Designing a helical minibinder against GrpE

How can a small protein cover a strip of hydrophobic side chains while accommodating the charges along its edges? That was the problem posed by this site on GrpE from Streptosporangiaceae, where helices presented leucines, valines and a phenylalanine among arginines and glutamates. The structures and binding effects described here were all computed, so however plausible they seem, they are predictions rather than measurements.

The target sequence was: MLPEQDEEVDLENGLARLTEQVAREHERAAHREQIIDRLHAENQDLRRGLLQEALTPVRSGLYRLYDTVTREATRREAADPVVPFLEAIAEEVAEVLARTGAERLEVSPGDPYDPALHRPLRTEPGEDGQIVAVISDGFRLAEQDRVLRKAGVVIGRNVNDVQDNEEND

The starting binder was: MPSEEEIIKYLRQFAEFIDFAADVLDDDDDDDDDDDDDDDDEDLLGLLIFLLAALKNFDISLLEELQRMFEDFAERYRRRRR

This is the structural model for those sequences.
Amino acid sequence: MLPEQDEEVDLENGLARLTEQVAREHERAAHREQIIDRLHAENQDLRRGLLQEALTPVRSGLYRLYDTVTREATRREAADPVVPFLEAIAEEVAEVLARTGAERLEVSPGDPYDPALHRPLRTEPGEDGQIVAVISDGFRLAEQDRVLRKAGVVIGRNVNDVQDNEEND
Amino acid sequence: MPSEEEIIKYLRQFAEFIDFAADVLDDDDDDDDDDDDDDDDEDLLGLLIFLLAALKNFDISLLEELQRMFEDFAERYRRRRR
Repeated sequence: MLPEQDEEVDLENGLARLTEQVAREHERAAHREQIIDRLHAENQDLRRGLLQEALTPVRSGLYRLYDTVTREATRREAADPVVPFLEAIAEEVAEVLARTGAERLEVSPGDPYDPALHRPLRTEPGEDGQIVAVISDGFRLAEQDRVLRKAGVVIGRNVNDVQDNEEND
Repeated sequence: MPSEEEIIKYLRQFAEFIDFAADVLDDDDDDDDDDDDDDDDEDLLGLLIFLLAALKNFDISLLEELQRMFEDFAERYRRRRR
């Protein structure tokens, strides 16, 4: 074996090892990039979730304020000069809720009860499974079509006709 | 530039002001007719308009003034309640 051939084989082996090392580092870099992309997506999802969590107590307070102001406006005499002011505040609260993405649910007497949209407060005699009255407004997150607060309703319940017999007596 | 942490802090502060205002209005439903109650109602409703305008426009520069105004109202309200 000649010393010069041993040196050539050593150089070829060294080059082969470097080539393999470069290929392995390329694969590692691609894997790290995939992890970074996944972490960025998860970070963005977490940030959106934190904002929605922070908005929840603001919306809850606004629902309560809307209910309170509306009830006070209804309780007072119509000629009371504060009534238009209370009604203006109620409209402004609804406007702020809309700007946070919360829109009022459209609920009317005669609508069918839907447990995804409505929270039953009590039952009264009436057509089974229909809304008799709306006590408080519900709200949904318009962009996600997700109910944030169910509407508080009174539901009709079918009663037995036996009561007609009692009334006739 | 507000950070996400600052935004979340401001939203929580707004929620506290809103909850306080709702509490005061709920108390007025049960109240005797004291001569000072009408002034509290007008003061509170004025603060609510200011708060709602700040929140509608997300104007965090008004938050310190809002905090002082609500704290001043709360102190007067508590002193008038026995």

This 82-residue binder met the target with two helices joined by an acidic loop. Each design below was made by mutating the template, meaning the best binder up to that point, and was compared with it.

The first design combined L11Y in helix 1 with L48G in helix 2, and predicted affinity was far lower. Binder L11 had rested against target A54, L55 and V58, and binder L48 against target L65. The variant could not be placed reliably on the target. Tyrosine may have been too bulky, while glycine removes a hydrophobic side chain and tends to destabilize helices, so either could have been responsible.

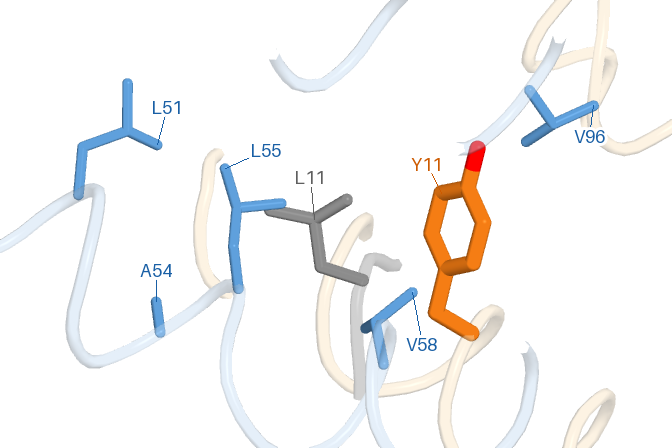
L11Y near target A54, L55 and V58, with the old side chain in gray, the new one in orange and target residues in blue. Dashes in these pictures mark polar contacts in a single prediction; only those that persist from model to model count as bonds in the text.

E42M and I49M, both in helix 2, were together expected to enhance affinity. Binder E42 had made no consistent contact, whereas M42 lay against target F85. At position 49, isoleucine had reached only F85, and methionine extended to target I89 and E92 as well. Flexible, nonpolar methionines plausibly suited this aromatic and aliphatic patch, although their contributions could not be separated. This design became the template.

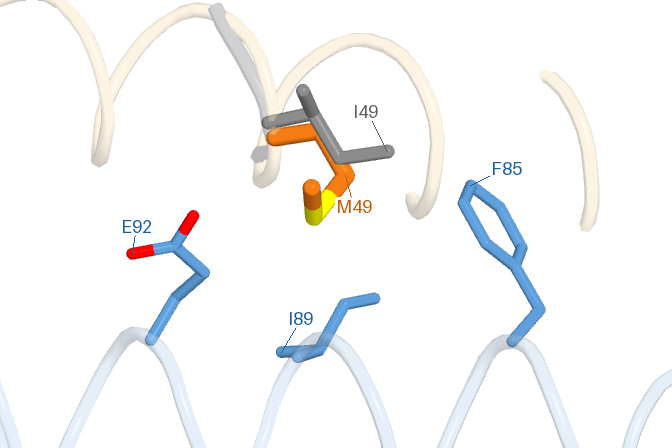
I49M with target F85, I89 and E92.

With L25E in helix 1 and L55V in helix 2, computed binding went down sharply. Binder L25 had leaned on target T68 and binder L55 on target V96, and no trustworthy bound arrangement emerged without them. Glutamate is costly to bury, and valine is shorter than leucine and less comfortable in a helix. Either change might explain the loss.

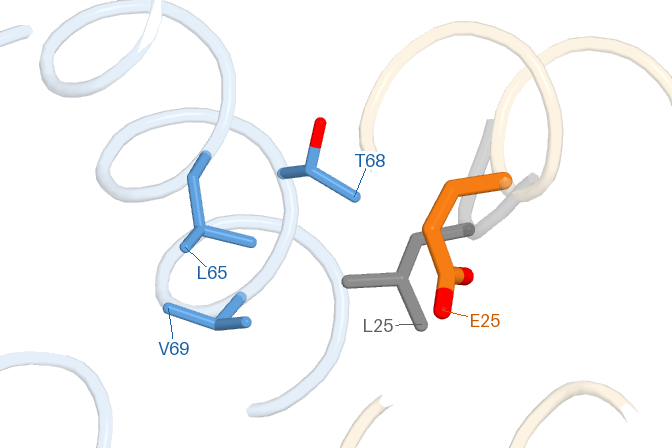
L25E with target L65, T68 and V69.

Next came I7T and A22T in helix 1, a predicted gain. Binder I7 had no regular partner, and T7 only grazed target L51. Binder A22 had touched target R64 and L65, while T22 kept just R64. These contacts did not explain the improvement or show which threonine mattered. Both were carried into the new template.

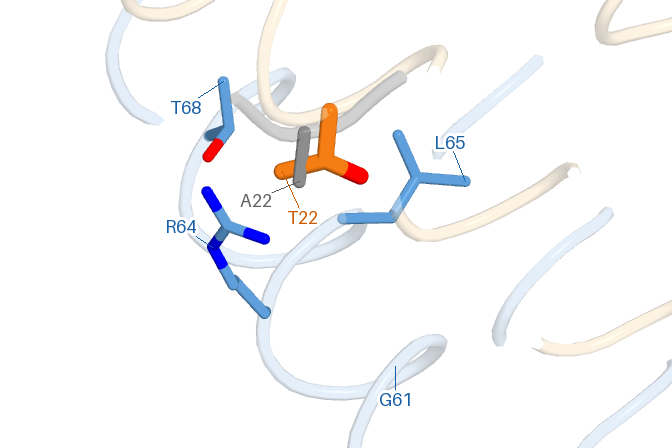
A22T with target G61, R64, L65 and T68.

D29A, in the binder's loop, left predicted affinity about the same. The aspartate had formed a salt bridge with target R71, and the alanine merely brushed target E72. An exposed ion pair on a flexible loop may be worth little, since water solvates both charges well. The template was retained.

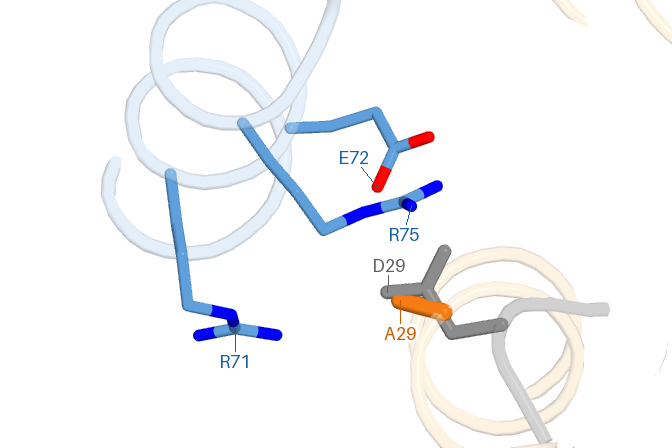
D29A with target R71, E72 and R75.

Pairing D29A with K56R in helix 2 also produced no clear change in computed binding. Position 29 again lost its bridge to target R71. Binder K56 had formed a salt bridge with target E92 and a backbone hydrogen bond with target R99, while lying along E95 and V96. Arginine kept those bonds and added a bridge to E95, but brought its positive charge close to R99. The attraction and repulsion may have offset each other.

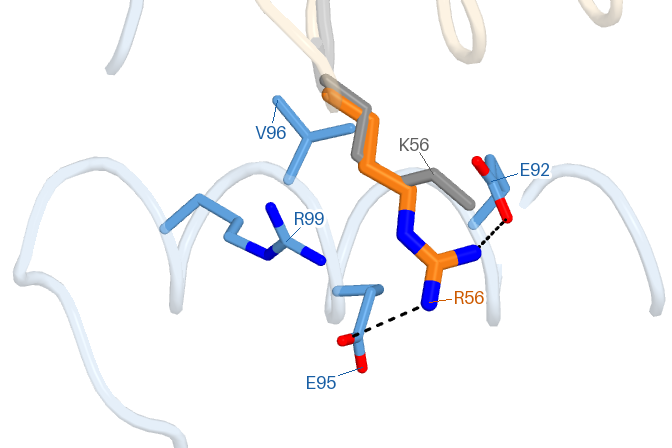
K56R with target E92, E95, V96 and R99.

The helix 1 pair E4Q and D26E was expected to bind about as well as the template. Binder Q4 replaced a salt bridge to target R47 with hydrogen bonds to the same residue, suggesting that a neutral polar group could serve there. Binder D26 had bridged target R64 and R71 and hydrogen-bonded to T68. The longer glutamate lost R71 but kept the other bonds and rested against T68.

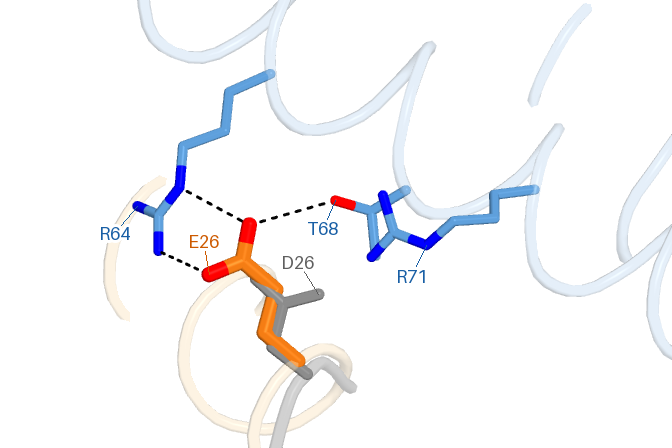
D26E with target R64, T68 and R71.

A15P in helix 1 and L55I in helix 2 brought a large predicted loss. Binder A15 had sat against target P57 and V58, and binder L55 against target V96, but the variant's position on the target was uncertain. Proline lacks the backbone NH that a helix needs, making it an obvious suspect. Still, isoleucine branches close to the backbone, like the valine tried earlier at 55, and could also have fitted poorly.

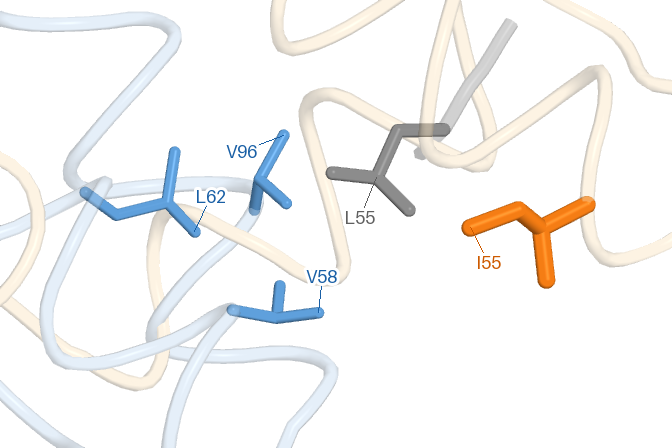
L55I, with the variant laid onto the earlier design's pose, beside target V58, L62 and V96.

The design carrying L52A and N57Q, both in helix 2, was expected to be a much weaker binder. Binder L52 had spanned target E92, V93 and V96, while binder N57 only skimmed target R99. No dependable complex was obtained. Removing most of a well-packed leucine seemed likelier to matter than lengthening a peripheral amide, though neither was tested alone.

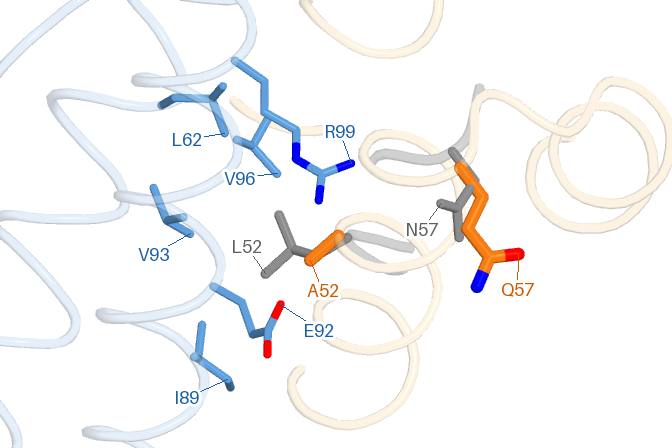
L52A and N57Q with target I89, E92, V93, V96 and R99.

On its own, D26E left computed binding essentially level. The binder's glutamate held on to target R64 and T68 and gave up the salt bridge to R71. That bridge therefore looked dispensable, at least while the other bonds remained.

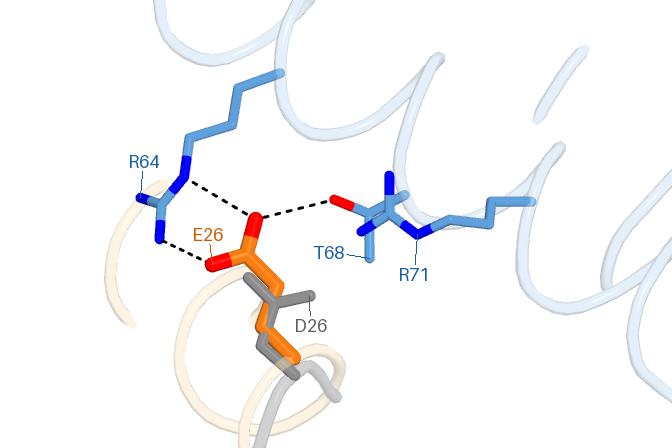
D26E with target R64, T68 and R71.

L25M in helix 1 and M42L in helix 2 gave neither a predicted gain nor a loss. Binder M25 reached target V69 in addition to T68, while binder L42 left target F85 and made only glancing contact with V82. Better coverage at one position may have balanced poorer coverage at the other, or both may simply have tolerated the swap.

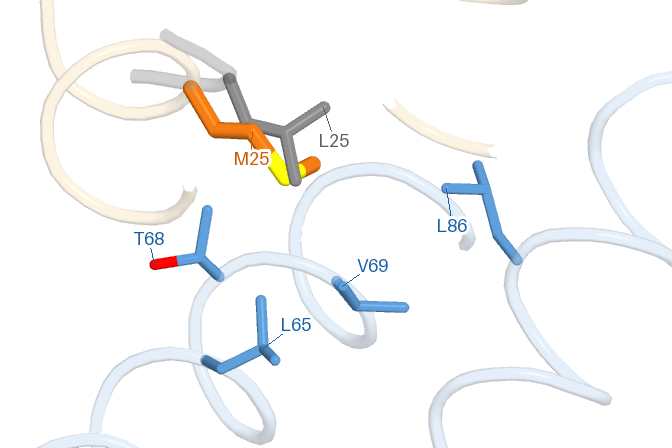
L25M with target L65, T68, V69 and L86.

Predicted affinity was little changed by D29I. Isoleucine traded the binder loop's salt bridge with target R71 for nonpolar contact with target E72. Since aspartate, alanine and isoleucine all performed similarly, this position appeared to contribute little.

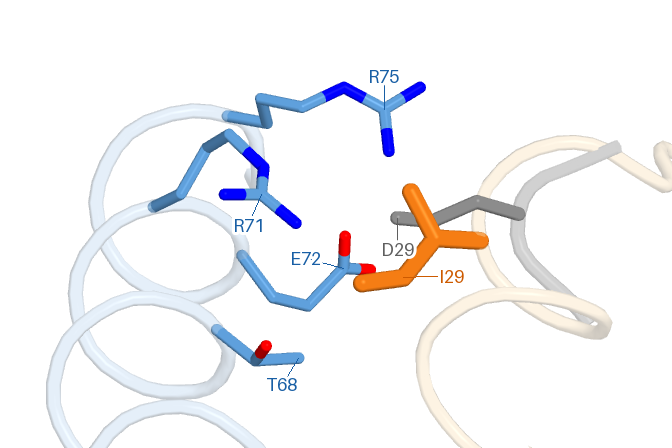
D29I with target T68, R71, E72 and R75.

With A15M in helix 1, computed binding went up. Alanine had touched target P57 and V58, whereas methionine lay across V58 and G61. Glycine has no side chain and leaves a hollow on a helix surface, which methionine plausibly filled. The gain came even though binder E4 lost its salt bridge to target R47, binder L11 lost contact with target L55, and binder I18 with target G61. M15 joined the template.

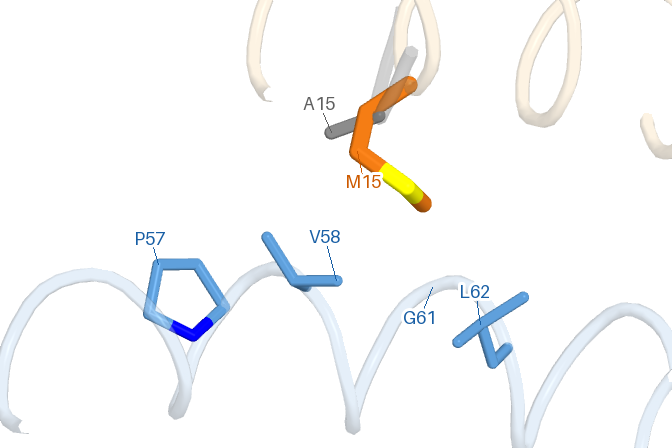
A15M with target P57, V58, G61 and L62.

D26E and D29A together were expected to leave this template's affinity about where it was. Binder E26 again kept target R64 and T68 without R71. Binder D29 no longer had a persistent partner, so alanine, just within reach of target E72, had little to disrupt.

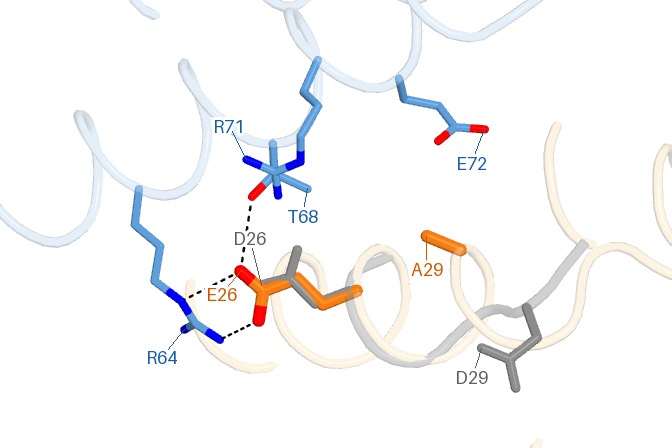
D26E and D29A with target R64, T68, R71 and E72.

D26E alone, now alongside M15, made no appreciable difference to predicted affinity. The bridge to target R71 was lost as before, and binder E4 picked up contact with target L51. Either acid seemed able to satisfy target R64 and T68.

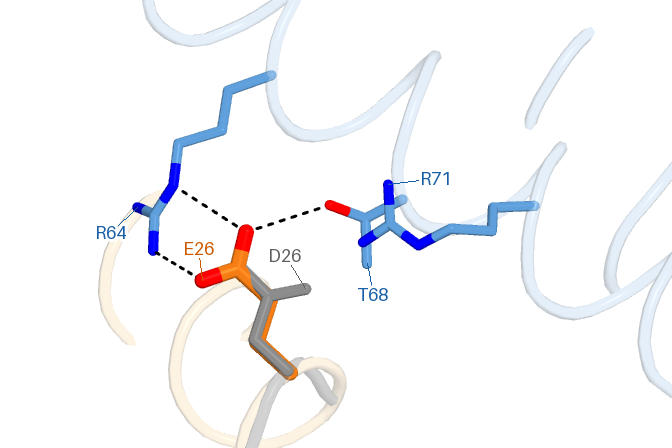
D26E with target R64, T68 and R71.

I8P, in helix 1, was expected to reduce affinity. Binder I8 had nestled against target L51 and A54, and proline made no lasting contact. Binder E4 also came away from target R47, and binder K56 from target V96. Proline probably both removed useful hydrophobic surface and distorted the start of the helix.

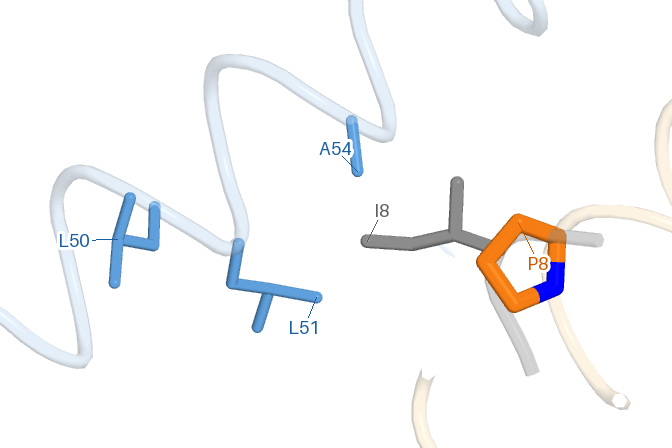
I8P with target L50, L51 and A54.

Predicted affinity was lower with M15Y in helix 1 and L52I in helix 2. Binder Y15 touched target P57 and V58 but not G61, while binder I52 kept leucine's partners, target E92 and V93. Binder L11 regained target L55, and binder I18 gained target G61 and L62, without rescuing the design. A rigid ring may have fitted the hollow less well than methionine, but a cost from isoleucine could not be excluded.

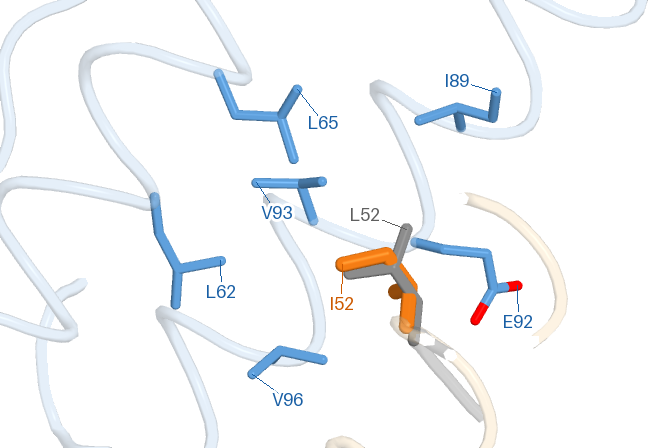
L52I with target I89, E92, V93 and V96.

M15A and T22A restored the starting alanines in helix 1, and computed binding went down. Binder A15 returned to target P57 and V58, losing G61, and binder A22 touched target L65 as well as R64. Binder E4 recovered its bridge to target R47 and binder L11 its contacts with target A54 and L55, while binder D41 lost a bridge to target R76. The result agreed with the earlier benefit of M15 but left the role of T22 unresolved.

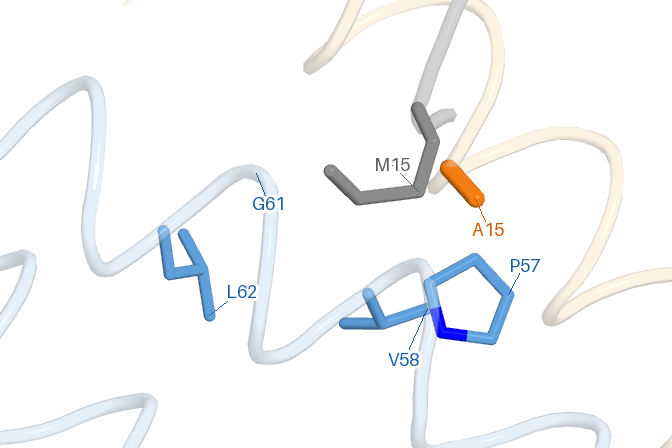
M15A with target P57, V58, G61 and L62.

The best design overall was thus the template carrying I7T, A15M, A22T, E42M and I49M. It was expected to be a much stronger binder than the starting sequence, and its interface was modelled with confidence.

Its sequence was: MPSEEETIKYLRQFMEFIDFATDVLDDDDDDDDDDDDDDDDMDLLGLLMFLLAALKNFDISLLEELQRMFEDFAERYRRRRR

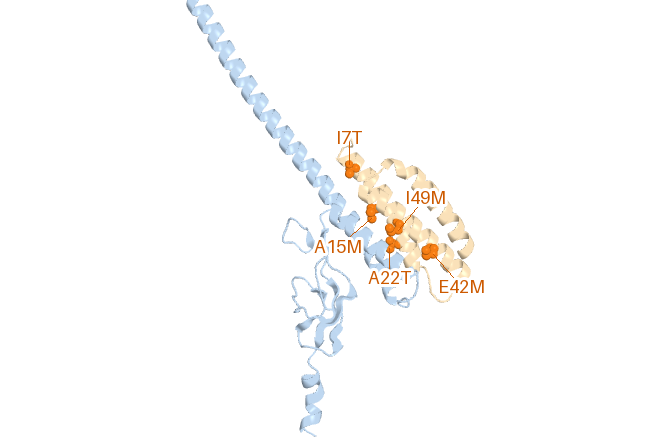
The final complex, with the target in pale blue, the binder in pale orange and side chains that differ from the start as orange spheres.

For this target, the predictions favored nonpolar side chains along both binder helices. In helix 1, I8 covered target L51 and A54, M15 covered V58 and G61, and I18 and L25 met L65 and T68, respectively. In helix 2, M42, L45 and M49 gathered around target F85, while binder L48, L52 and L55 met target L65, V93 and V96, respectively. Methionine at 15 was the only improvement traced to a single mutation. The methionines at 42 and 49 and the threonines at 7 and 22 were supported only as pairs.

At the edges, the predictions were consistent with complementary charges: binder D23 and either acid at 26 facing target R64, binder D41 facing target R76, and lysine or arginine at 56 facing target E92 and E95. Individual salt bridges to target R47 and R71 seemed expendable, and loop position 29 accepted every residue tried. The predictions argued against proline in helix 1. They also suggested caution in shrinking the interface leucines, replacing them with charged or beta-branched residues, or putting tyrosine at 11 or 15, although each of those changes was tested only alongside another mutation.